A binder for this site has to cover aromatic rings and prolines while also accommodating the charged side chains around them, which are costly to strip of water unless they find a partner. The target is a DnaA N-terminal domain-containing protein from Neoroseomonas, and the binder is a helical miniprotein of 67 residues. All structures and outcomes here are model predictions, plausible but untested by experiment.

Target sequence: MSQRNLFPKGALPRGLQAGFDAFWAAYPPRRPNPRAMAEMAFARAVRDGAAPGDLVRAAEAYAAELRERGIGSEFIVHASTFLRQRRYEDYLRAPIAEAPARAAPAADIDHPLWPLLRGRLSETDFRHWIEPLRCVSIVAGAHAVLMAPNRFYRDWVRQHFDLALKAGLGVRILDIEIAEDLRA

Starting binder: PSREDREELERLSRRAERIARSLSGDEARDLRQAVRPLRSGFARAPDGEAARKILRDFDQLLDQIAR

In silico complex, binder last:
Amino acid sequence: MSQRNLFPKGALPRGLQAGFDAFWAAYPPRRPNPRAMAEMAFARAVRDGAAPGDLVRAAEAYAAELRERGIGSEFIVHASTFLRQRRYEDYLRAPIAEAPARAAPAADIDHPLWPLLRGRLSETDFRHWIEPLRCVSIVAGAHAVLMAPNRFYRDWVRQHFDLALKAGLGVRILDIEIAEDLRA
Amino acid sequence: PSREDREELERLSRRAERIARSLSGDEARDLRQAVRPLRSGFARAPDGEAARKILRDFDQLLDQIAR
């Protein structure tokens, strides 16, 4: 019998061990964190429809959020609780793949509109408010159409950058529409 | 950024969450998307002036929504 367990290898069905090992490695460290309870909760979550890979991604997102916020280990929930209470679903619905704020601040902007706008608005404003837009058309001396991911982007850009965009794009009329396919 | 600036960031963040809870699920997600770069930009601001500009933008964004 192994020193860790008086029973054969964990509580997991054989097909789930690799997935659980990945989840466990991704889950933020805390003490105590009962592994056997996490194994049972993992197997149940998968039986109830969760994909093992999604659970791993959710654990990674949770760990990243806690690091970003500087959350102490005593506030990290047990992995079994994270799984049993379906807290992983919060991380599957949010854009988890976007690395928060860790991007190098000095990276050069490679965007077709940046050469036209670099003297009219800051690099920070461009990255935040303009880079997420899609340019549909520019007709010099006349009209430009941009698409925004949602109304908060559209309204902000209209309020704060209308003149800068008209001048930089060389147009008299600027339309900003919403494209649902740009939602993050 | 000063202690006062960090406290203001947290106040604005709480206000943003109150607004998000009053919105539909899709719009709450959309608002959080617009707010995220303000918070990350504050954390990486090179000096206090840059940090305070971000706080003003954050405040203006929320005021714009509240109207």

Every mutation is in the binder, and any residue numbered above 67 belongs to the target. Each mutant is compared with the parent, the best design so far.

The first mutant, L38H, replaces a leucine in the binder's second helix that rests against the target's His128. The modelled interaction gets much weaker, and no reliable binding pose emerges. A polar ring may be hard to accommodate in this setting, though without a pose that is conjecture.

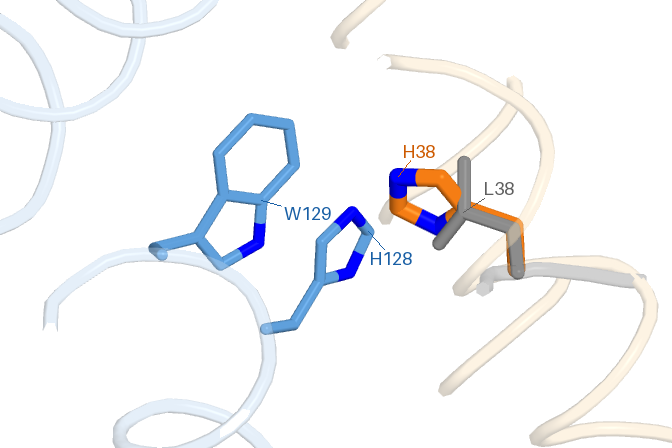
L38H beside His128 and Trp129, with the old side chain in gray, the new one in orange and target residues in blue. The close-ups each come from a single predicted structure, whose polar contacts are dashed; the text follows the consensus of the predictions, so the two can differ.

Q33P comes together with K53R. Gln33, in the second helix, touches Tyr153 and Ala184 and hydrogen-bonds to the latter's backbone, while Lys53, in the third, forms a salt bridge with Asp125. The result is a far weaker modelled interaction, with no dependable pose. Proline lacks the amide hydrogen that a helix needs, making it the likelier culprit, but the mutations are not separated.

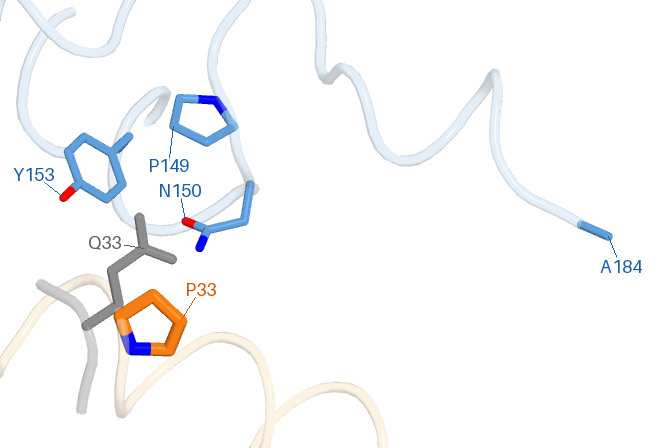
Q33P with the target's Pro149, Asn150, Tyr153 and Ala184.

L61M alters a third-helix leucine lying against Trp129 and Trp156. The modelled interaction weakens. Methionine touches the same tryptophans and Ile54 reaches Thr124 and His128, but Pro37 and Leu38 stop packing against His128, with Pro37 forming a backbone hydrogen bond instead. That rearrangement may cost more than it returns.

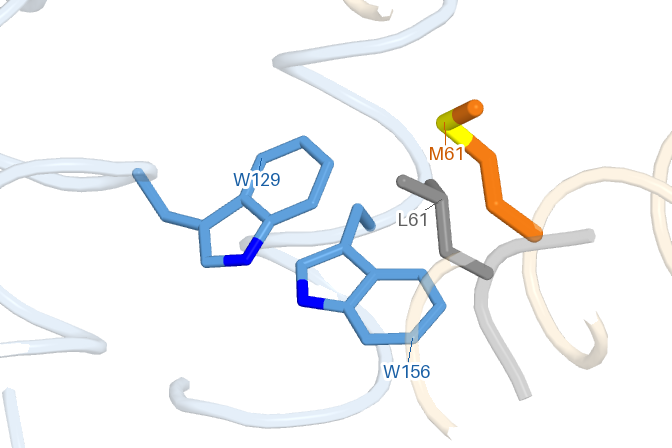
L61M with Trp129 and Trp156.

E27N and A34L both fall in the second helix, where Glu27 pairs with Arg151, and Ala34 touches Tyr153 and hydrogen-bonds through its backbone to His128. Together they leave the modelled interaction much weaker. Asn27 only grazes Arg151 and Phe152, Leu34 presses against Trp129, Phe152 and Tyr153, and the binder shifts, parting Leu61 from Trp129. Either the lost charge or the added bulk could be responsible.

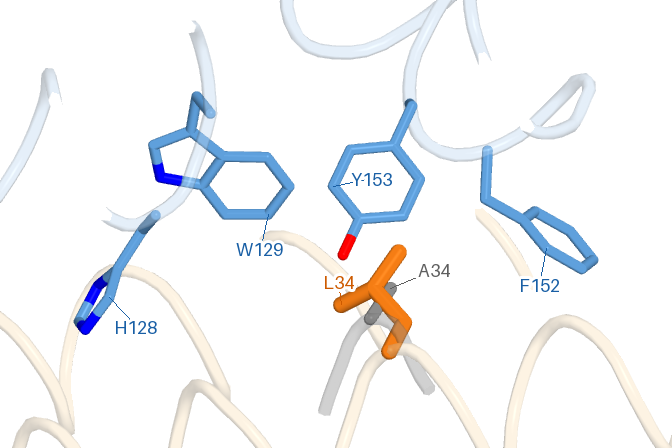
A34L among His128, Trp129, Phe152 and Tyr153.

R36I changes a second-helix arginine with no stable target contact, and L61Q accompanies it at the leucine on the tryptophans. The modelled interaction weakens sharply, and the binder cannot be placed reliably. Burying a polar amide against those rings is plausibly expensive, although Ile36 may contribute.

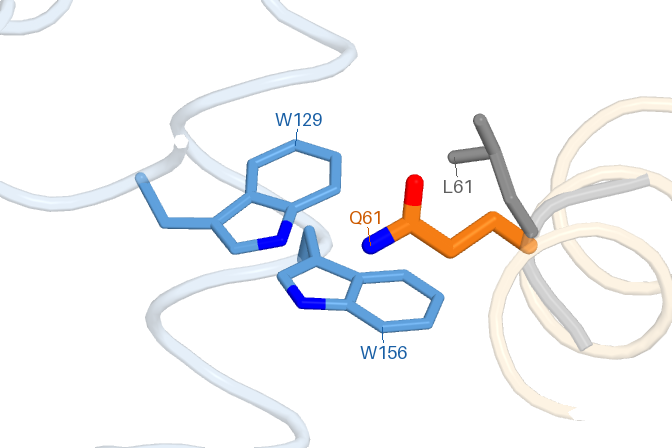
L61Q with Trp129 and Trp156.

The next mutant combines D26E with K53R. Asp26, in the second helix, lies against Arg183 and makes a backbone hydrogen bond to it, and Lys53 pairs with Asp125. The modelled interaction gets stronger, and this becomes the parent. In a shifted pose, Glu26 forms a salt bridge with Arg183 despite the nearby negative Glu180, Arg53 keeps the bridge to Asp125, and Gln64 settles on Trp156. Longer side chains may reach their partners more comfortably, but neither can be credited alone.

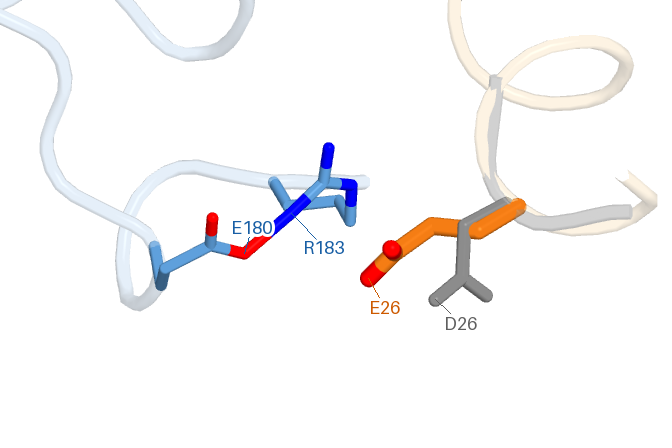
D26E with Glu180 and Arg183.

R53K restores the lysine opposite Asp125, while Q60E puts a charge on a third-helix position that touches Trp156. This pair weakens the modelled interaction. Lys53 holds the salt bridge and Glu60 adds hydrogen bonds to Gln159 and His160, but the binder moves, and Gln64 loses its bond to the Asp155 backbone. The new bonds may not repay the cost of placing a charge beside tryptophan, or arginine may simply suit position 53 better.

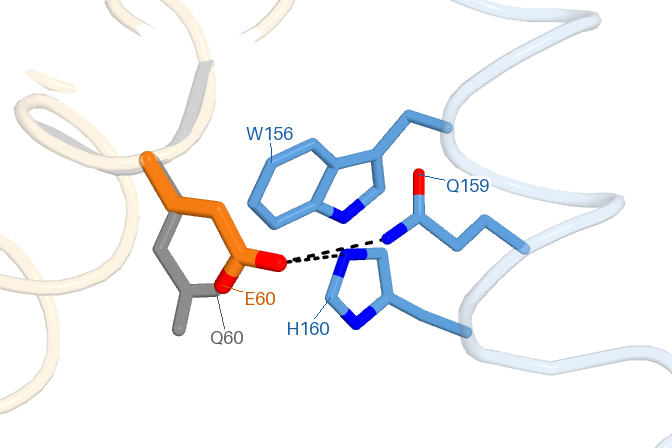
Q60E with Trp156, Gln159 and His160.

E27D shortens the acid paired with Arg151 by one carbon. Again the modelled interaction is weaker. The salt bridge survives, but the pose changes, with Asp30 gaining a backbone hydrogen bond to Asn150 and Gln64 losing its bond to Asp155. Perhaps the shorter acid keeps its partner only by pulling the binder out of position.

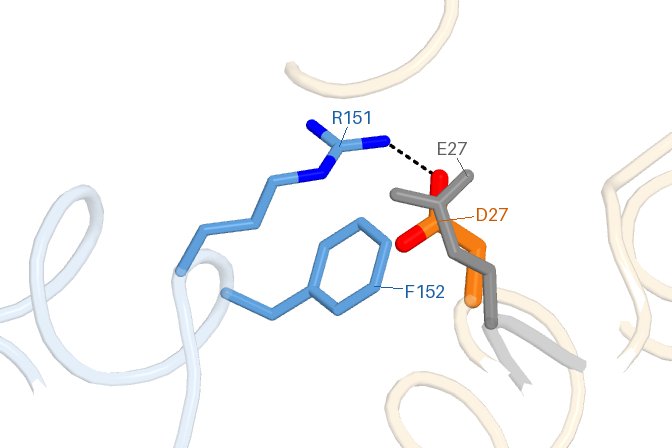
E27D with Arg151 and Phe152.

P37M replaces a proline that sits within the second helix and touches His128. A stronger modelled interaction results, so Met37 is carried forward. It reaches a different patch, formed by Pro132, Pro149 and Tyr153. As the binder resettles, Glu27 and Asp30 pack against Arg151, while Ala34 gives up its contacts with His128 and Trp129. A flexible nonpolar chain probably suits this ring-lined patch, and removing proline may also steady the helix.

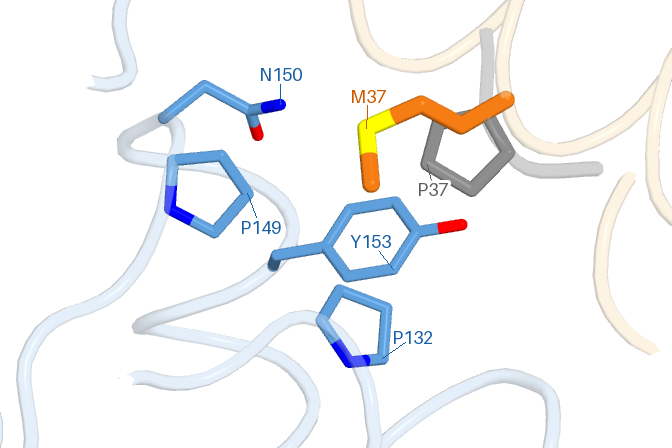
P37M with Pro132, Pro149, Asn150 and Tyr153.

S22R changes a first-helix serine that has no lasting contact with the target. The modelled interaction is essentially unchanged, and the parent stays. Arginine finds no partner either, presumably because the position lies away from the interface.

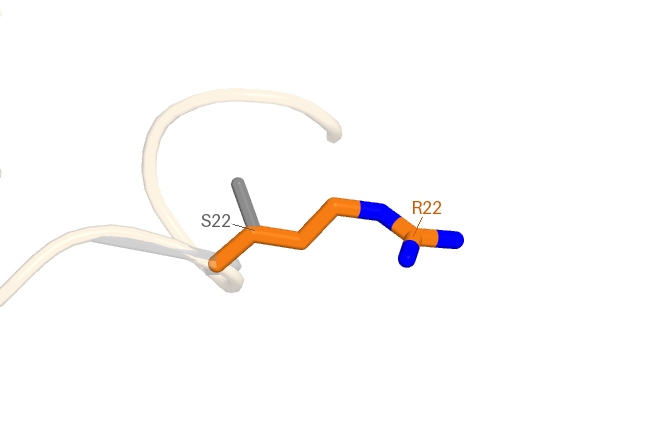
S22R, with no target residue near enough to draw.

Q33R is paired with R39Y. By now Gln33 nestles among Pro149, Asn150, Arg183 and Ala184, hydrogen-bonding to Asn150 and the Leu182 backbone, whereas Arg39, further along the helix, has no regular partner. The modelled interaction becomes far weaker, leaving no trustworthy pose. Arginine could crowd this niche and repel Arg183, though an effect of Tyr39 cannot be excluded.

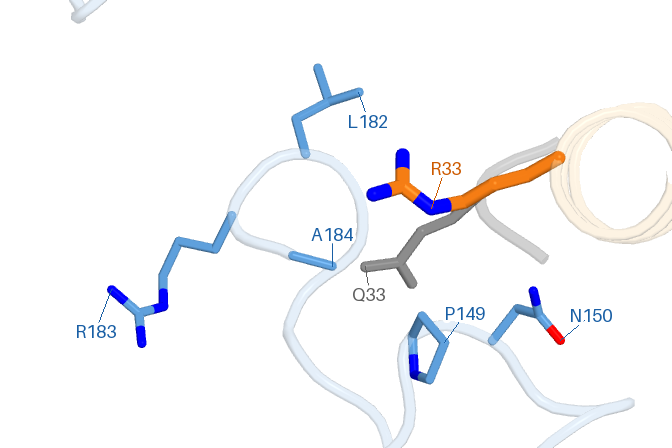
Q33R with Pro149, Asn150, Leu182, Arg183 and Ala184.

L38H and L61M now appear together, in a parent where Leu38 touches His128 and Trp129, and Leu61 touches Phe152 and Trp156. The modelled interaction strengthens, and both are kept. His38 retains the leucine's contacts and adds a hydrogen bond to His128, Met61 spans Trp129, Phe152 and Trp156, and Ile54 meets His128.

Each mutation was unfavorable alone in the starting design. They may complement each other, or the intervening changes, including the neighboring Met37, may have positioned the binder to accept them. A mutation's value can depend on its background.

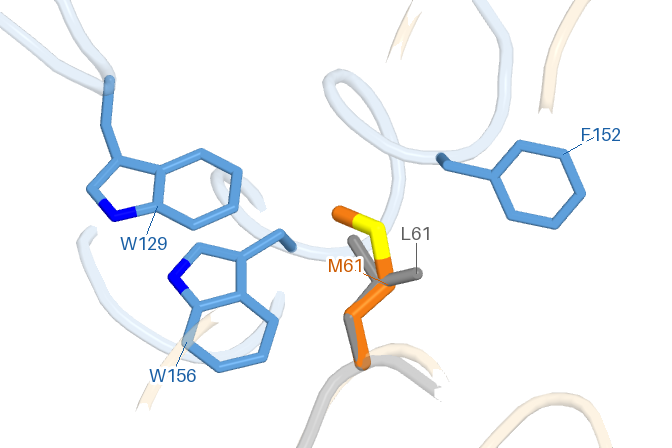
L61M with Trp129, Phe152 and Trp156.

A34S and M37Y alter the alanine on Tyr153 and the methionine on Pro132, Pro149 and Tyr153. With both in place, the modelled interaction is much weaker and no convincing pose remains. Serine brings a hydroxyl to a nonpolar contact, and tyrosine may be too rigid to follow methionine's path.

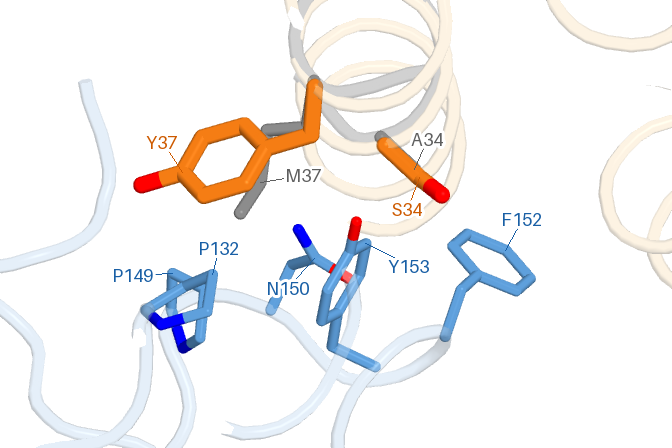
M37Y and A34S with Pro132, Pro149, Asn150, Phe152 and Tyr153.

D30Q and R53Y each neutralize a charge. Asp30 lies against Asn150, Arg151 and Phe152 and forms salt bridges with Arg151 and Arg183, while Arg53 touches Thr124 and pairs with Asp125. The modelled interaction drops steeply, and the pose becomes uncertain. Losing salt bridges on both contacting helices is a likely cause, though their shares are unknown.

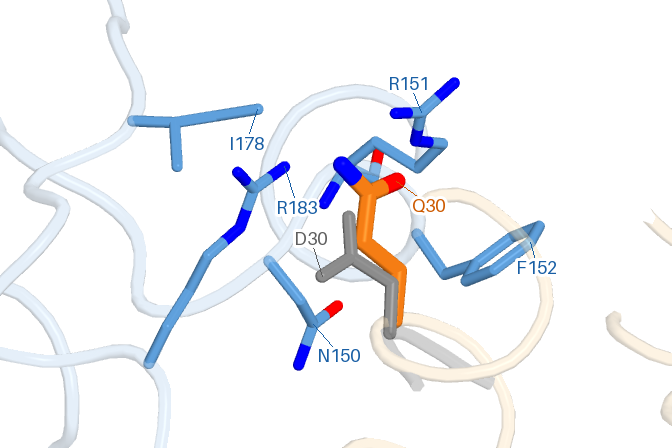
D30Q with Asn150, Arg151, Phe152 and Arg183.

R29Q, at a second-helix arginine currently without a steady contact, is combined with M37Y on the proline-lined patch. Here the modelled interaction is far weaker, with no reliable placement. Since both mutants containing Tyr37 fare badly, suspicion falls on its bulky ring, although it is never tested alone.

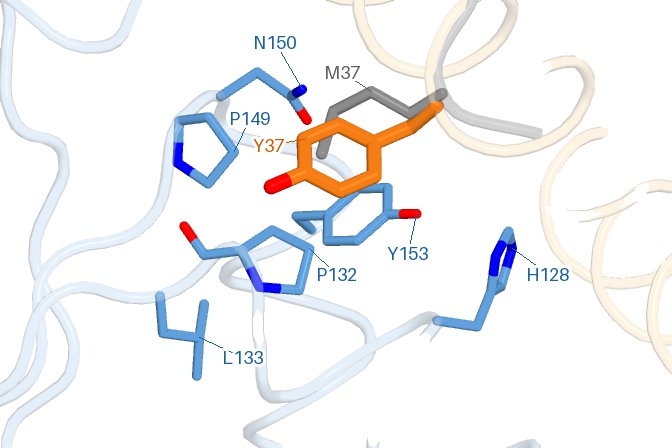
M37Y with His128, Pro132, Pro149 and Tyr153.

A16G removes a methyl group in the first helix, at a position with no persistent target contact. The modelled interaction stays about the same, and the mutation is not kept. Gly16 also stays clear of the target. Elsewhere, Glu27 loses its salt bridge with Arg151 and touches Phe152, and Arg53 hydrogen-bonds to Ser122, changes that may offset each other.

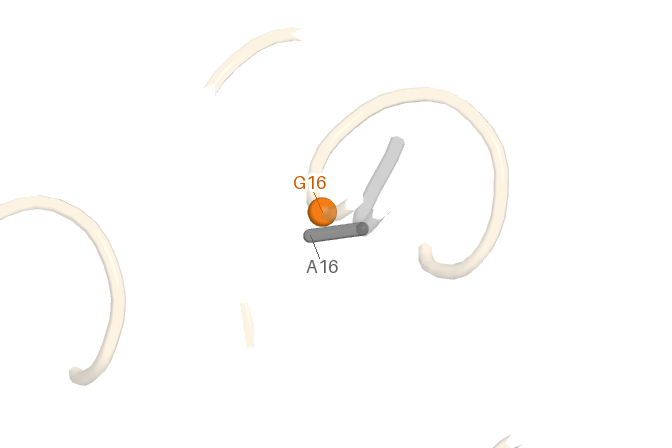
A16G, with no target residue close enough to show.

R29N and M37S replace the unpartnered arginine and the methionine lying on Pro132, Pro149 and Tyr153. They weaken the modelled interaction greatly, and no clear pose is found. Serine is probably too short and polar to cover the patch, but losing Arg29 may also matter, as it might with R29Q.

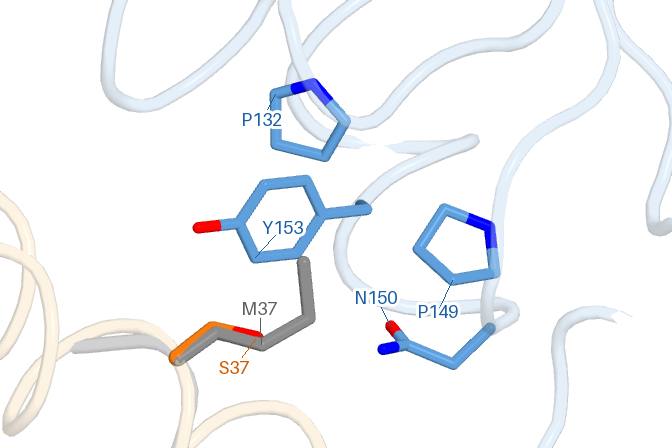
M37S with Pro132, Pro149, Asn150 and Tyr153.

The best design carries D26E, P37M, L38H, K53R and L61M. Its modelled interaction is much stronger than that of the starting binder, and its interface is predicted with confidence.

Final binder: PSREDREELERLSRRAERIARSLSGEEARDLRQAVRMHRSGFARAPDGEAARRILRDFDQMLDQIAR

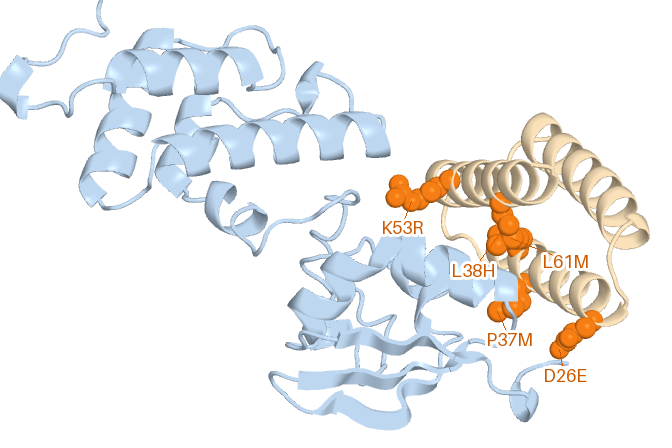
The final complex, with the target in pale blue, the binder in pale orange and the mutated side chains as orange spheres.

The predictions favor a binder that covers the target's rings with adaptable nonpolar side chains from its second and third helices. Methionine at 37, against Pro132, Pro149 and Tyr153, is the one gain traced to a single mutation. Met61 on the aromatic cluster and His38 on His128 are favored as a pair in the later background. Leu31 and Ile65 cover Phe152, and a small Ala34 fits against Tyr153.

Around this core, the predictions favor complementary polar groups: Glu26, Glu27 and Asp30 facing Arg151 and Arg183, Arg53 facing Asp125, and a neutral Gln33 bonding to Asn150 and the Leu182 backbone. They argue against shortening Glu27. With less certainty, because these changes come in pairs, they also disfavor neutralizing the salt bridges, proline or arginine at 33, leucine or serine at 34, tyrosine or serine at 37, glutamate at 60 and glutamine at 61. The changes tried at positions 16 and 22, away from the target, make little predicted difference.